# Mutating a nanobody against a MafI family immunity protein

The target is a MafI family immunity protein from Streptomyces.

Target sequence: MTVDREALQASWNQTRGHLEAARAHLAGLPDIDLSATLEVLAHDELELAFDCLAELGDDLDLPLSFWKYLDRAAREMRLYSDALHKPHLTAADLCLRHIAAASEQE

Starting nanobody, numbered sequentially along the chain: QVQLVESGGGLVQAGGSLRLSCAASGSISSYLVMGWYRQAPGKQRELVAAIFKNGSTLYADSVKGRFTLSRDNAKNTVYLQMNSLKPEDTAVYYCNVEKRISYWGQGTQVTVSS

This is the structural model for those sequences.
Amino acid sequence: MTVDREALQASWNQTRGHLEAARAHLAGLPDIDLSATLEVLAHDELELAFDCLAELGDDLDLPLSFWKYLDRAAREMRLYSDALHKPHLTAADLCLRHIAAASEQE
Amino acid sequence: QVQLVESGGGLVQAGGSLRLSCAASGSISSYLVMGWYRQAPGKQRELVAAIFKNGSTLYADSVKGRFTLSRDNAKNTVYLQMNSLKPEDTAVYYCNVEKRISYWGQGTQVTVSS
């Protein structure tokens, strides 16, 4: 029982860590404001943070390393395994498309 | 450059309602998030409500169930309906839109008297 709660907390921490690593790709760019992303992360709205980062990454043409961090977060949150019409399916599809496009460019 | 014009603030008695509006000078359909922050004297600016491009919303815990955020993309306007107002809601309310950078309105004062 207690181990399962610690495993859930570790999973949240891993997800937050991946999202923070993706966000870090934006921190050095000029004319970038991360207020919305920081607010949703502060409220532990990790799925919404994923959506925000995916939209920014698509708009900014960020490198594969950014998308790999988002992919890790999506896997930890199990965003790819749900076929239902959830708000996050569009962002998850966007993440997969960027990863697939980089693989095909070899 | 986007300009934001807030309106609808004012003085209201506790339990009353106000509706804030924020009209943007440019197209808002491409923005990541739109919403409202507030800042009371001596406090840090805090998120009140945000609506994201995909339609998801985020509300501060202190306003859930009392405030409703909506948008009209055709009119480039966001609205904050504030019901059951309390003295602790007294603050300057700032409209915010964000894409790559944030754009802020000038702020509109909301004062709730007991």

All structures and outcomes here are computed predictions, and no binding has been measured.

## Val33Leu and Arg100Lys

Problem: Is predicted binding preserved in the Val33Leu, Arg100Lys variant?

Solution: No, it is reduced. In the starting design, Val33 in CDR1 rests against target Ala36, while Arg100 in CDR3 meets target Ile32 and Leu60 and makes a backbone hydrogen bond with Asp33. The variant cannot be placed reliably, so the cause is unclear.

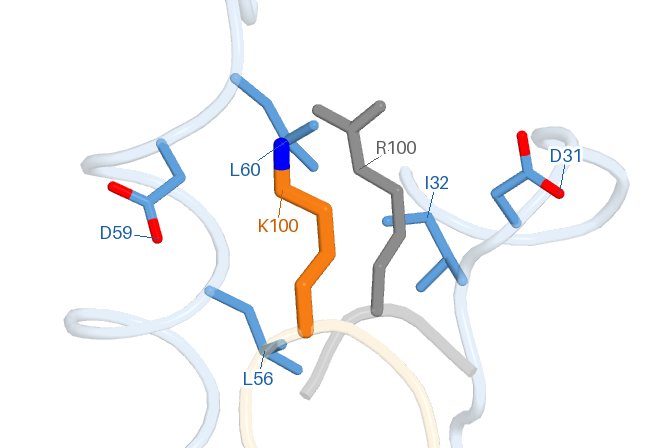
Arg100Lys near target Ile32 and Leu60, with the old side chain gray, the new one orange and target residues blue. The close-ups each come from a single predicted structure, whose polar contacts are dashed; some don't hold up in repeat predictions, and the text doesn't count them.

## Lys53Asn and Glu98His

Problem: How does the Lys53Asn, Glu98His variant compare with the working design on predicted binding?

Solution: Roughly level, so the starting design stays. At CDR2 position 53, a salt bridge to target Glu55 becomes a hydrogen bond. In CDR3, Glu98 hydrogen-bonds to the backbone of target Ser35 and Ala36 but sits near the like-charged Asp33; histidine simply touches Asp33. Relieved repulsion may offset the lost bonds.

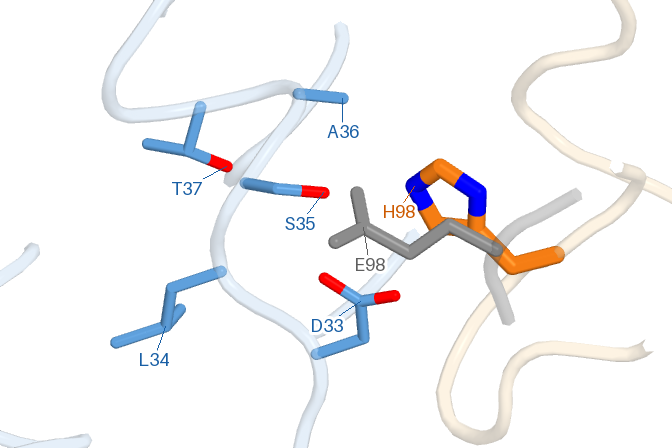
Glu98His near target Asp33, Ser35 and Ala36.

## Leu58His and Ser102Asn

Problem: Do Leu58His and Ser102Asn reduce predicted affinity?

Solution: Yes, predicted affinity falls. Leu58 in CDR2 lies against target Val40 and Glu45, and Ser102 in CDR3 hydrogen-bonds to target Asp33. The variant's position is uncertain, though polar histidine may suit Val40 poorly.

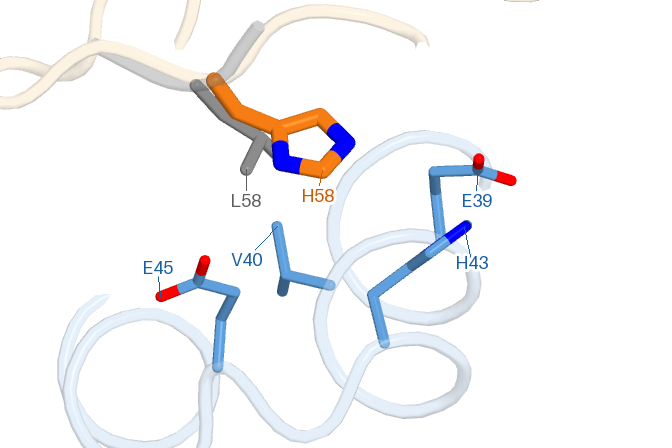
Leu58His near target Val40 and Glu45.

## Phe52Leu and Ser56Met

Problem: Identify the impact of Phe52Leu and Ser56Met on predicted binding strength.

Solution: Predicted strength decreases. In CDR2, Phe52 covers a hydrophobic patch of target Val40, Leu48 and Cys52, while Ser56 only grazes Leu48. No dependable pose emerges; leucine may be too small to replace the ring.

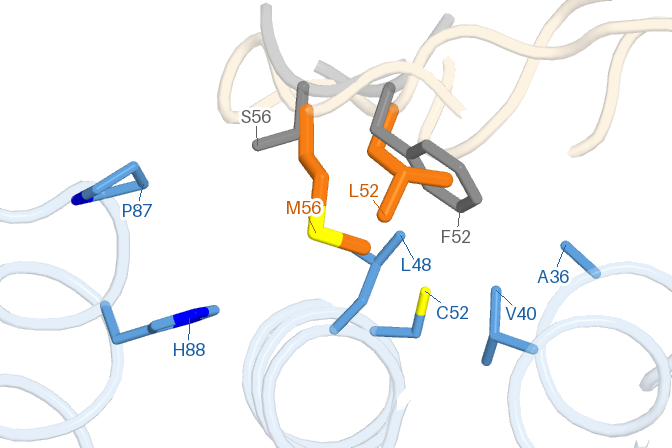
Phe52Leu and Ser56Met, overlaid on the earlier pose, near target Val40, Leu48 and Cys52.

## Leu32Val and Ile101Ser

Problem: Would Leu32Val with Ile101Ser be predicted to mature affinity?

Solution: No, the pair is predicted to erode it. Leu32 in CDR1 fits against Cys52, Glu55 and Leu56 on a target helix, and Ile101 in CDR3 touches target Asp31. Both mutations shorten greasy side chains, plausibly weakening packing, but the new arrangement is unresolved.

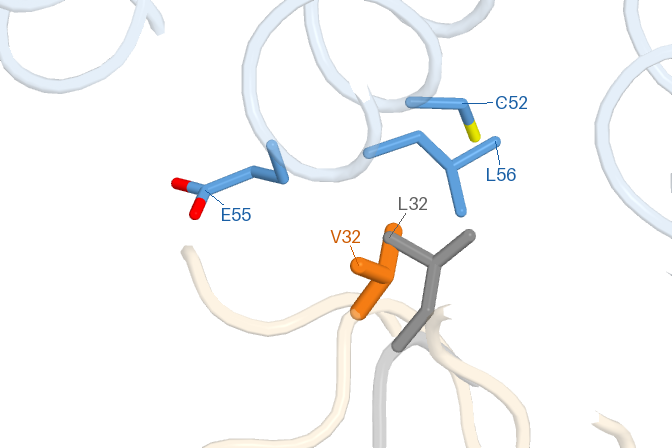
Leu32Val near target Cys52, Glu55 and Leu56.

## Leu32Lys and Arg100Gln

Problem: With Leu32Lys and Arg100Gln, would the modelled complex be more or less stable?

Solution: Less stable in the model, with no trustworthy placement. Lysine may be unwelcome where Leu32 meets target Cys52 and Leu56, and glutamine may cover target Ile32 and Leu60 less well than the longer Arg100.

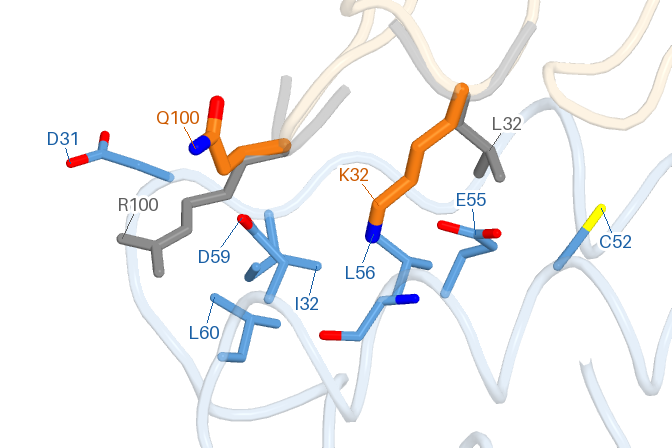
Leu32Lys and Arg100Gln, overlaid on the earlier pose, near target Ile32, Cys52, Leu56 and Leu60.

## Phe52Leu and Ser56Tyr

Problem: Does predicted binding survive Phe52Leu and Ser56Tyr?

Solution: It is reduced, and the pose is uncertain. Offering a ring at position 56, beside target Leu48, apparently cannot make up for removing one from the Val40, Leu48 and Cys52 patch.

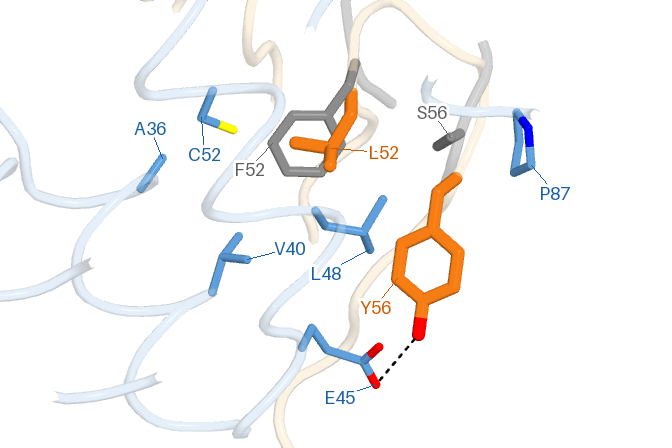
Phe52Leu and Ser56Tyr near target Val40, Leu48 and Cys52.

## Phe52Leu and Arg100Val

Problem: Where does the Phe52Leu, Arg100Val variant stand against the working design on predicted binding?

Solution: Behind it, without a reliable pose. Valine may not reach target Ile32 and Leu60 as Arg100 does, but Phe52Leu has now lost with different partners, making it the stronger suspect.

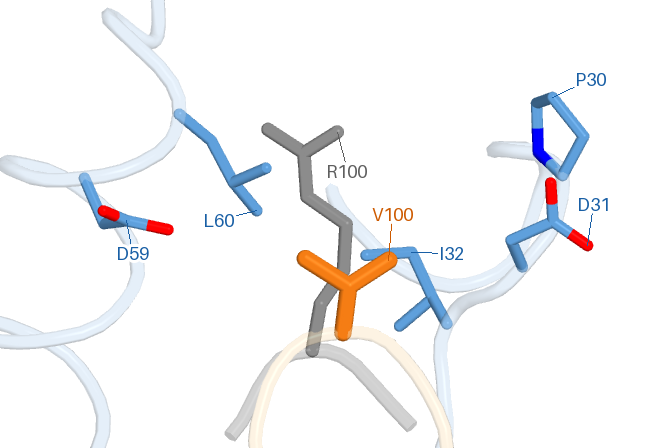
Arg100Val, overlaid on the earlier pose, near target Ile32 and Leu60.

## Asn54Ser and Glu98Gly

Problem: Do Asn54Ser and Glu98Gly lower predicted affinity?

Solution: No, predicted affinity rises, and this becomes the working design. CDR2 position 54 gives up its hydrogen bond to target Asp51, and Gly98 makes no lasting contact. Binder Lys99 gains a salt bridge to target Glu55 and binder Leu58 reaches Glu39, while binder Ile101 leaves Asp31. Removing the acid beside target Asp33 may help, but the level Glu98His variant removed it too, so this resettling may also matter.

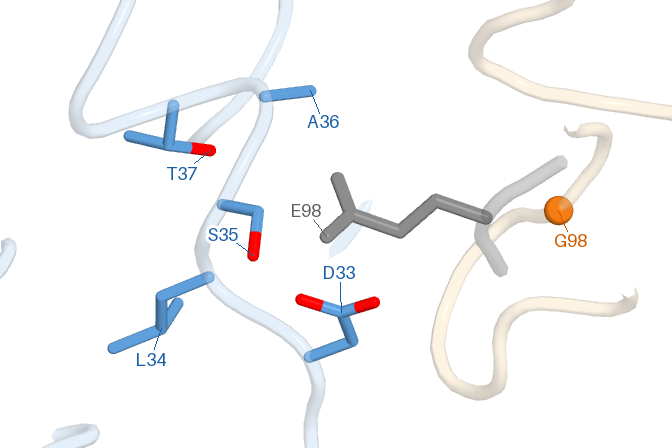
Glu98Gly near target Asp33, Ser35 and Ala36.

## Lys99Gln and Ser102Trp

Problem: What do Lys99Gln and Ser102Trp do to predicted binding strength?

Solution: Predicted strength drops sharply, and the pose becomes unreliable. Neutral glutamine cannot reproduce the salt bridges from Lys99 in CDR3 to target Glu55 and Asp59. Bulky tryptophan may also crowd target Asp33, the hydrogen-bond partner of Ser102.

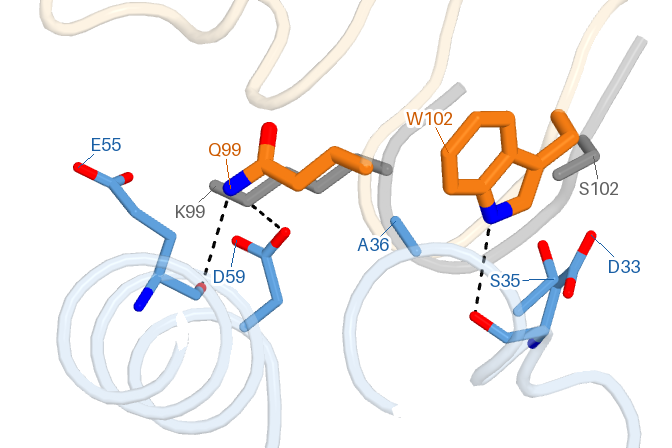
Lys99Gln and Ser102Trp near target Asp33, Glu55 and Asp59.

## Tyr31Phe and Arg100Leu

Problem: Would Tyr31Phe with Arg100Leu count as affinity-maturing in the predictions?

Solution: Yes, predicted affinity improves, and both mutations are carried forward. CDR1 position 31 has no persistent target contact either way. Leu100 keeps the backbone bond to target Asp33 and shifts from Ile32 to Asp59 and Leu60, while binder Lys99 adds a hydrogen bond to the Glu55 backbone. Leucine probably suits this partly hydrophobic site, though its effect is not isolated.

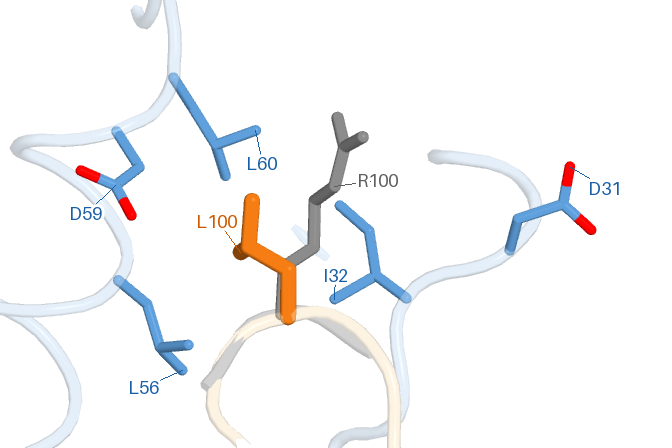
Arg100Leu near target Ile32, Asp59 and Leu60.

## Leu32Ile and Ser102Asn

Problem: Would Leu32Ile and Ser102Asn make the modelled complex more or less stable?

Solution: Much less stable in the model. Yet the new isoleucine still meets target Cys52, Glu55 and Leu56, Asn102 still hydrogen-bonds to target Asp33, and binder Leu100 gains contact with target Ile32. The contacts do not explain the drop.

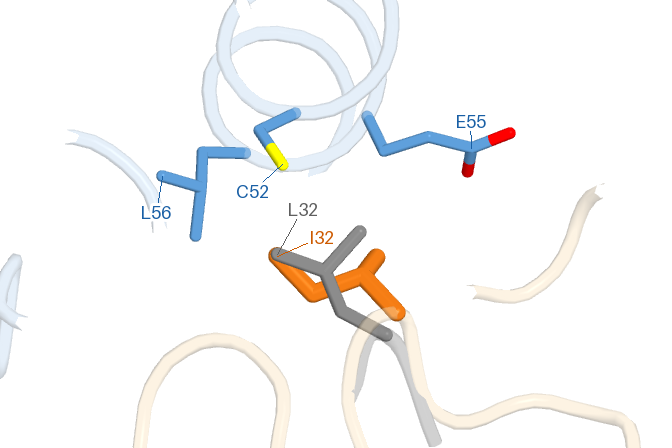
Leu32Ile near target Cys52, Glu55 and Leu56.

## Val33Tyr and Ser54Arg

Problem: Is predicted binding preserved in the Val33Tyr, Ser54Arg variant?

Solution: Preserved and improved, giving a new working design. Tyr33 keeps the contact with target Ala36. Where Ser54 only brushes target Leu48 and Asp51, Arg54 forms a salt bridge with Glu55, lies along Leu89, Thr90 and Ala91, and hydrogen-bonds to the Thr90 backbone. Binder Leu100 also picks up target Ile32. Arginine's reach and charge plausibly help, though tyrosine may contribute.

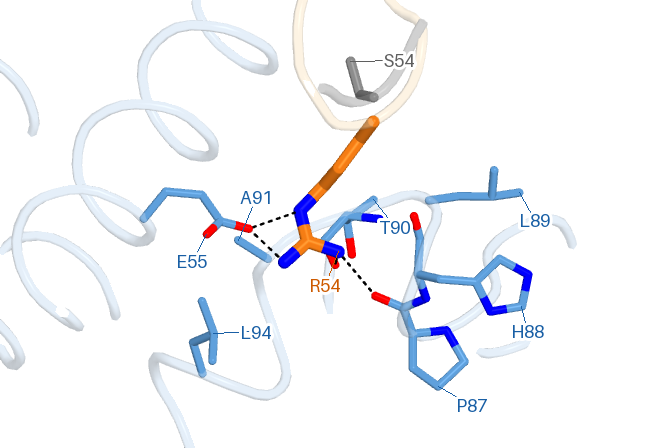
Ser54Arg near target Glu55, Leu89, Thr90 and Ala91.

## Phe52Thr and Leu100Arg

Problem: How does the Phe52Thr, Leu100Arg variant stack up against the working design on predicted binding?

Solution: Far behind, with no credible placement. Small, polar threonine probably leaves the target's hydrophobic patch poorly covered. Restoring arginine also removes a leucine that now touches target Ile32, Leu56, Asp59 and Leu60.

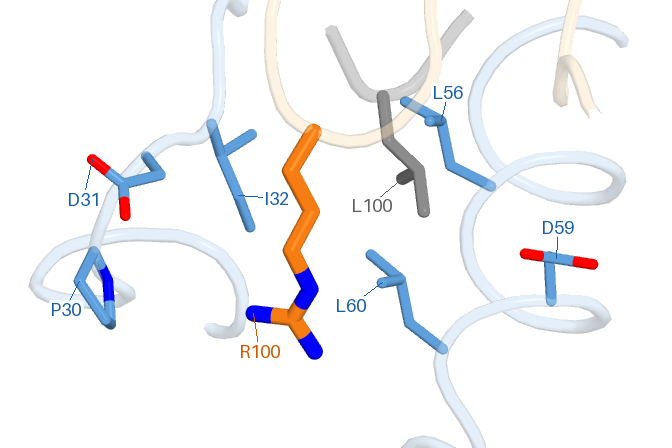
Leu100Arg near target Ile32, Leu56, Asp59 and Leu60.

## Phe52Gly and Arg54His

Problem: Do Phe52Gly and Arg54His reduce predicted affinity?

Solution: Yes, predicted affinity falls steeply, and the pose is unresolved. Glycine offers no side chain to target Val40, Leu48 and Cys52. Histidine, shorter and mostly neutral, is unlikely to keep arginine's salt bridge to target Glu55.

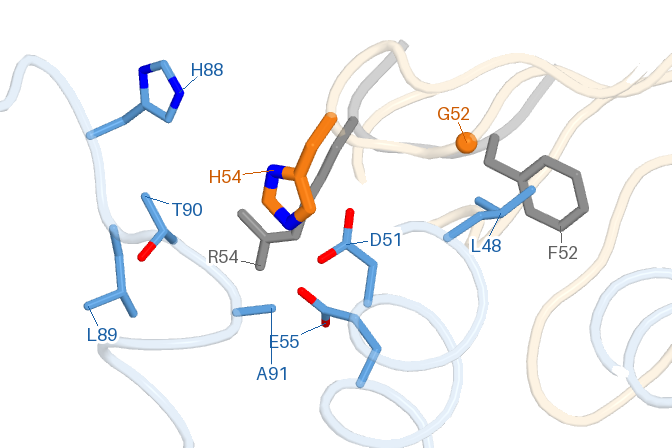
Phe52Gly and Arg54His near target Leu48, Glu55 and Thr90.

## Lys53Tyr and Arg54His

Problem: Identify the impact of Lys53Tyr and Arg54His on predicted binding strength.

Solution: Predicted strength is about unchanged, so the working design stays. Both positions lose salt bridges to target Glu55, but Tyr53 hydrogen-bonds to it and touches Asp51. His54 trades the target's Leu89 to Ala91 stretch for a hydrogen bond to Asp51, and binder Ser56 leaves Leu48. Histidine's tolerance here points to Phe52Gly as the likelier cause of the previous loss.

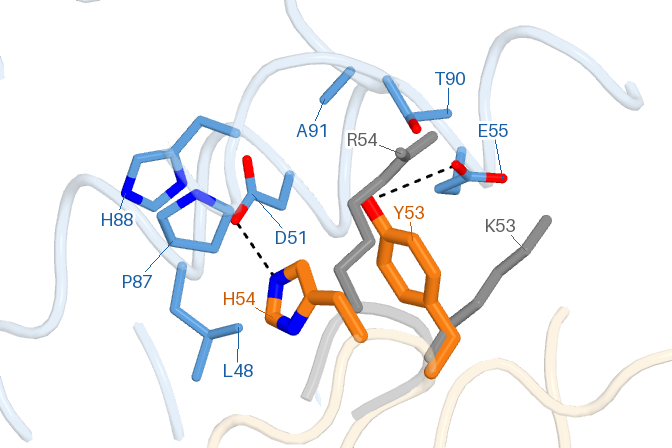
Lys53Tyr and Arg54His near target Asp51, Glu55 and Thr90.

## The final design and the target's preferences

The best design is the Val33Tyr, Ser54Arg variant, which also carries Tyr31Phe, Glu98Gly and Arg100Leu. It is predicted to bind far better than the start, with moderate confidence in its interface.

Final sequence: QVQLVESGGGLVQAGGSLRLSCAASGSISSFLYMGWYRQAPGKQRELVAAIFKRGSTLYADSVKGRFTLSRDNAKNTVYLQMNSLKPEDTAVYYCNVGKLISYWGQGTQVTVSS

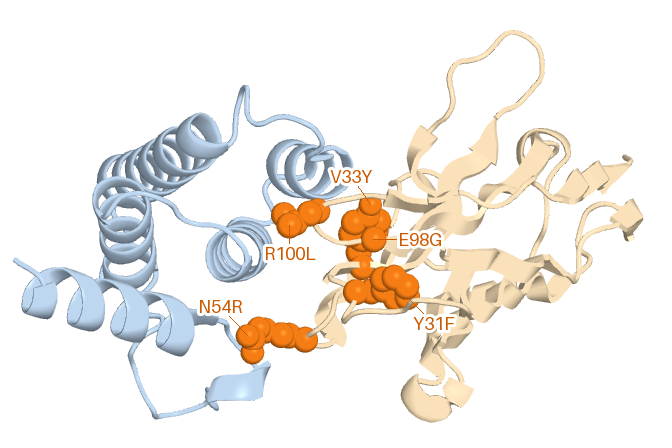
The whole final complex, with the target pale blue, the binder pale orange and side chains that differ from the start as orange spheres.

The predictions favor hydrophobic anchors flanked by partners for the target's acids, although paired mutations leave individual contributions uncertain. The anchors are binder Phe52 over target Val40, Leu48 and Cys52, binder Leu32 against Cys52 and Leu56, and binder Leu100 beside Ile32 and Leu60. Binder Lys99 supplies positive charge to target Glu55 and Asp59, while binder positions 53 and 54 accept either basic or hydrogen-bonding side chains near Asp51 and Glu55. Tyrosine fits at binder position 33, and a small serine at 102 suits target Asp33.

The predictions argue against shrinking binder Phe52, replacing Leu32 even with isoleucine, neutralizing Lys99 or enlarging Ser102. More tentatively, they favor keeping an acid out of binder position 98, beside target Asp33.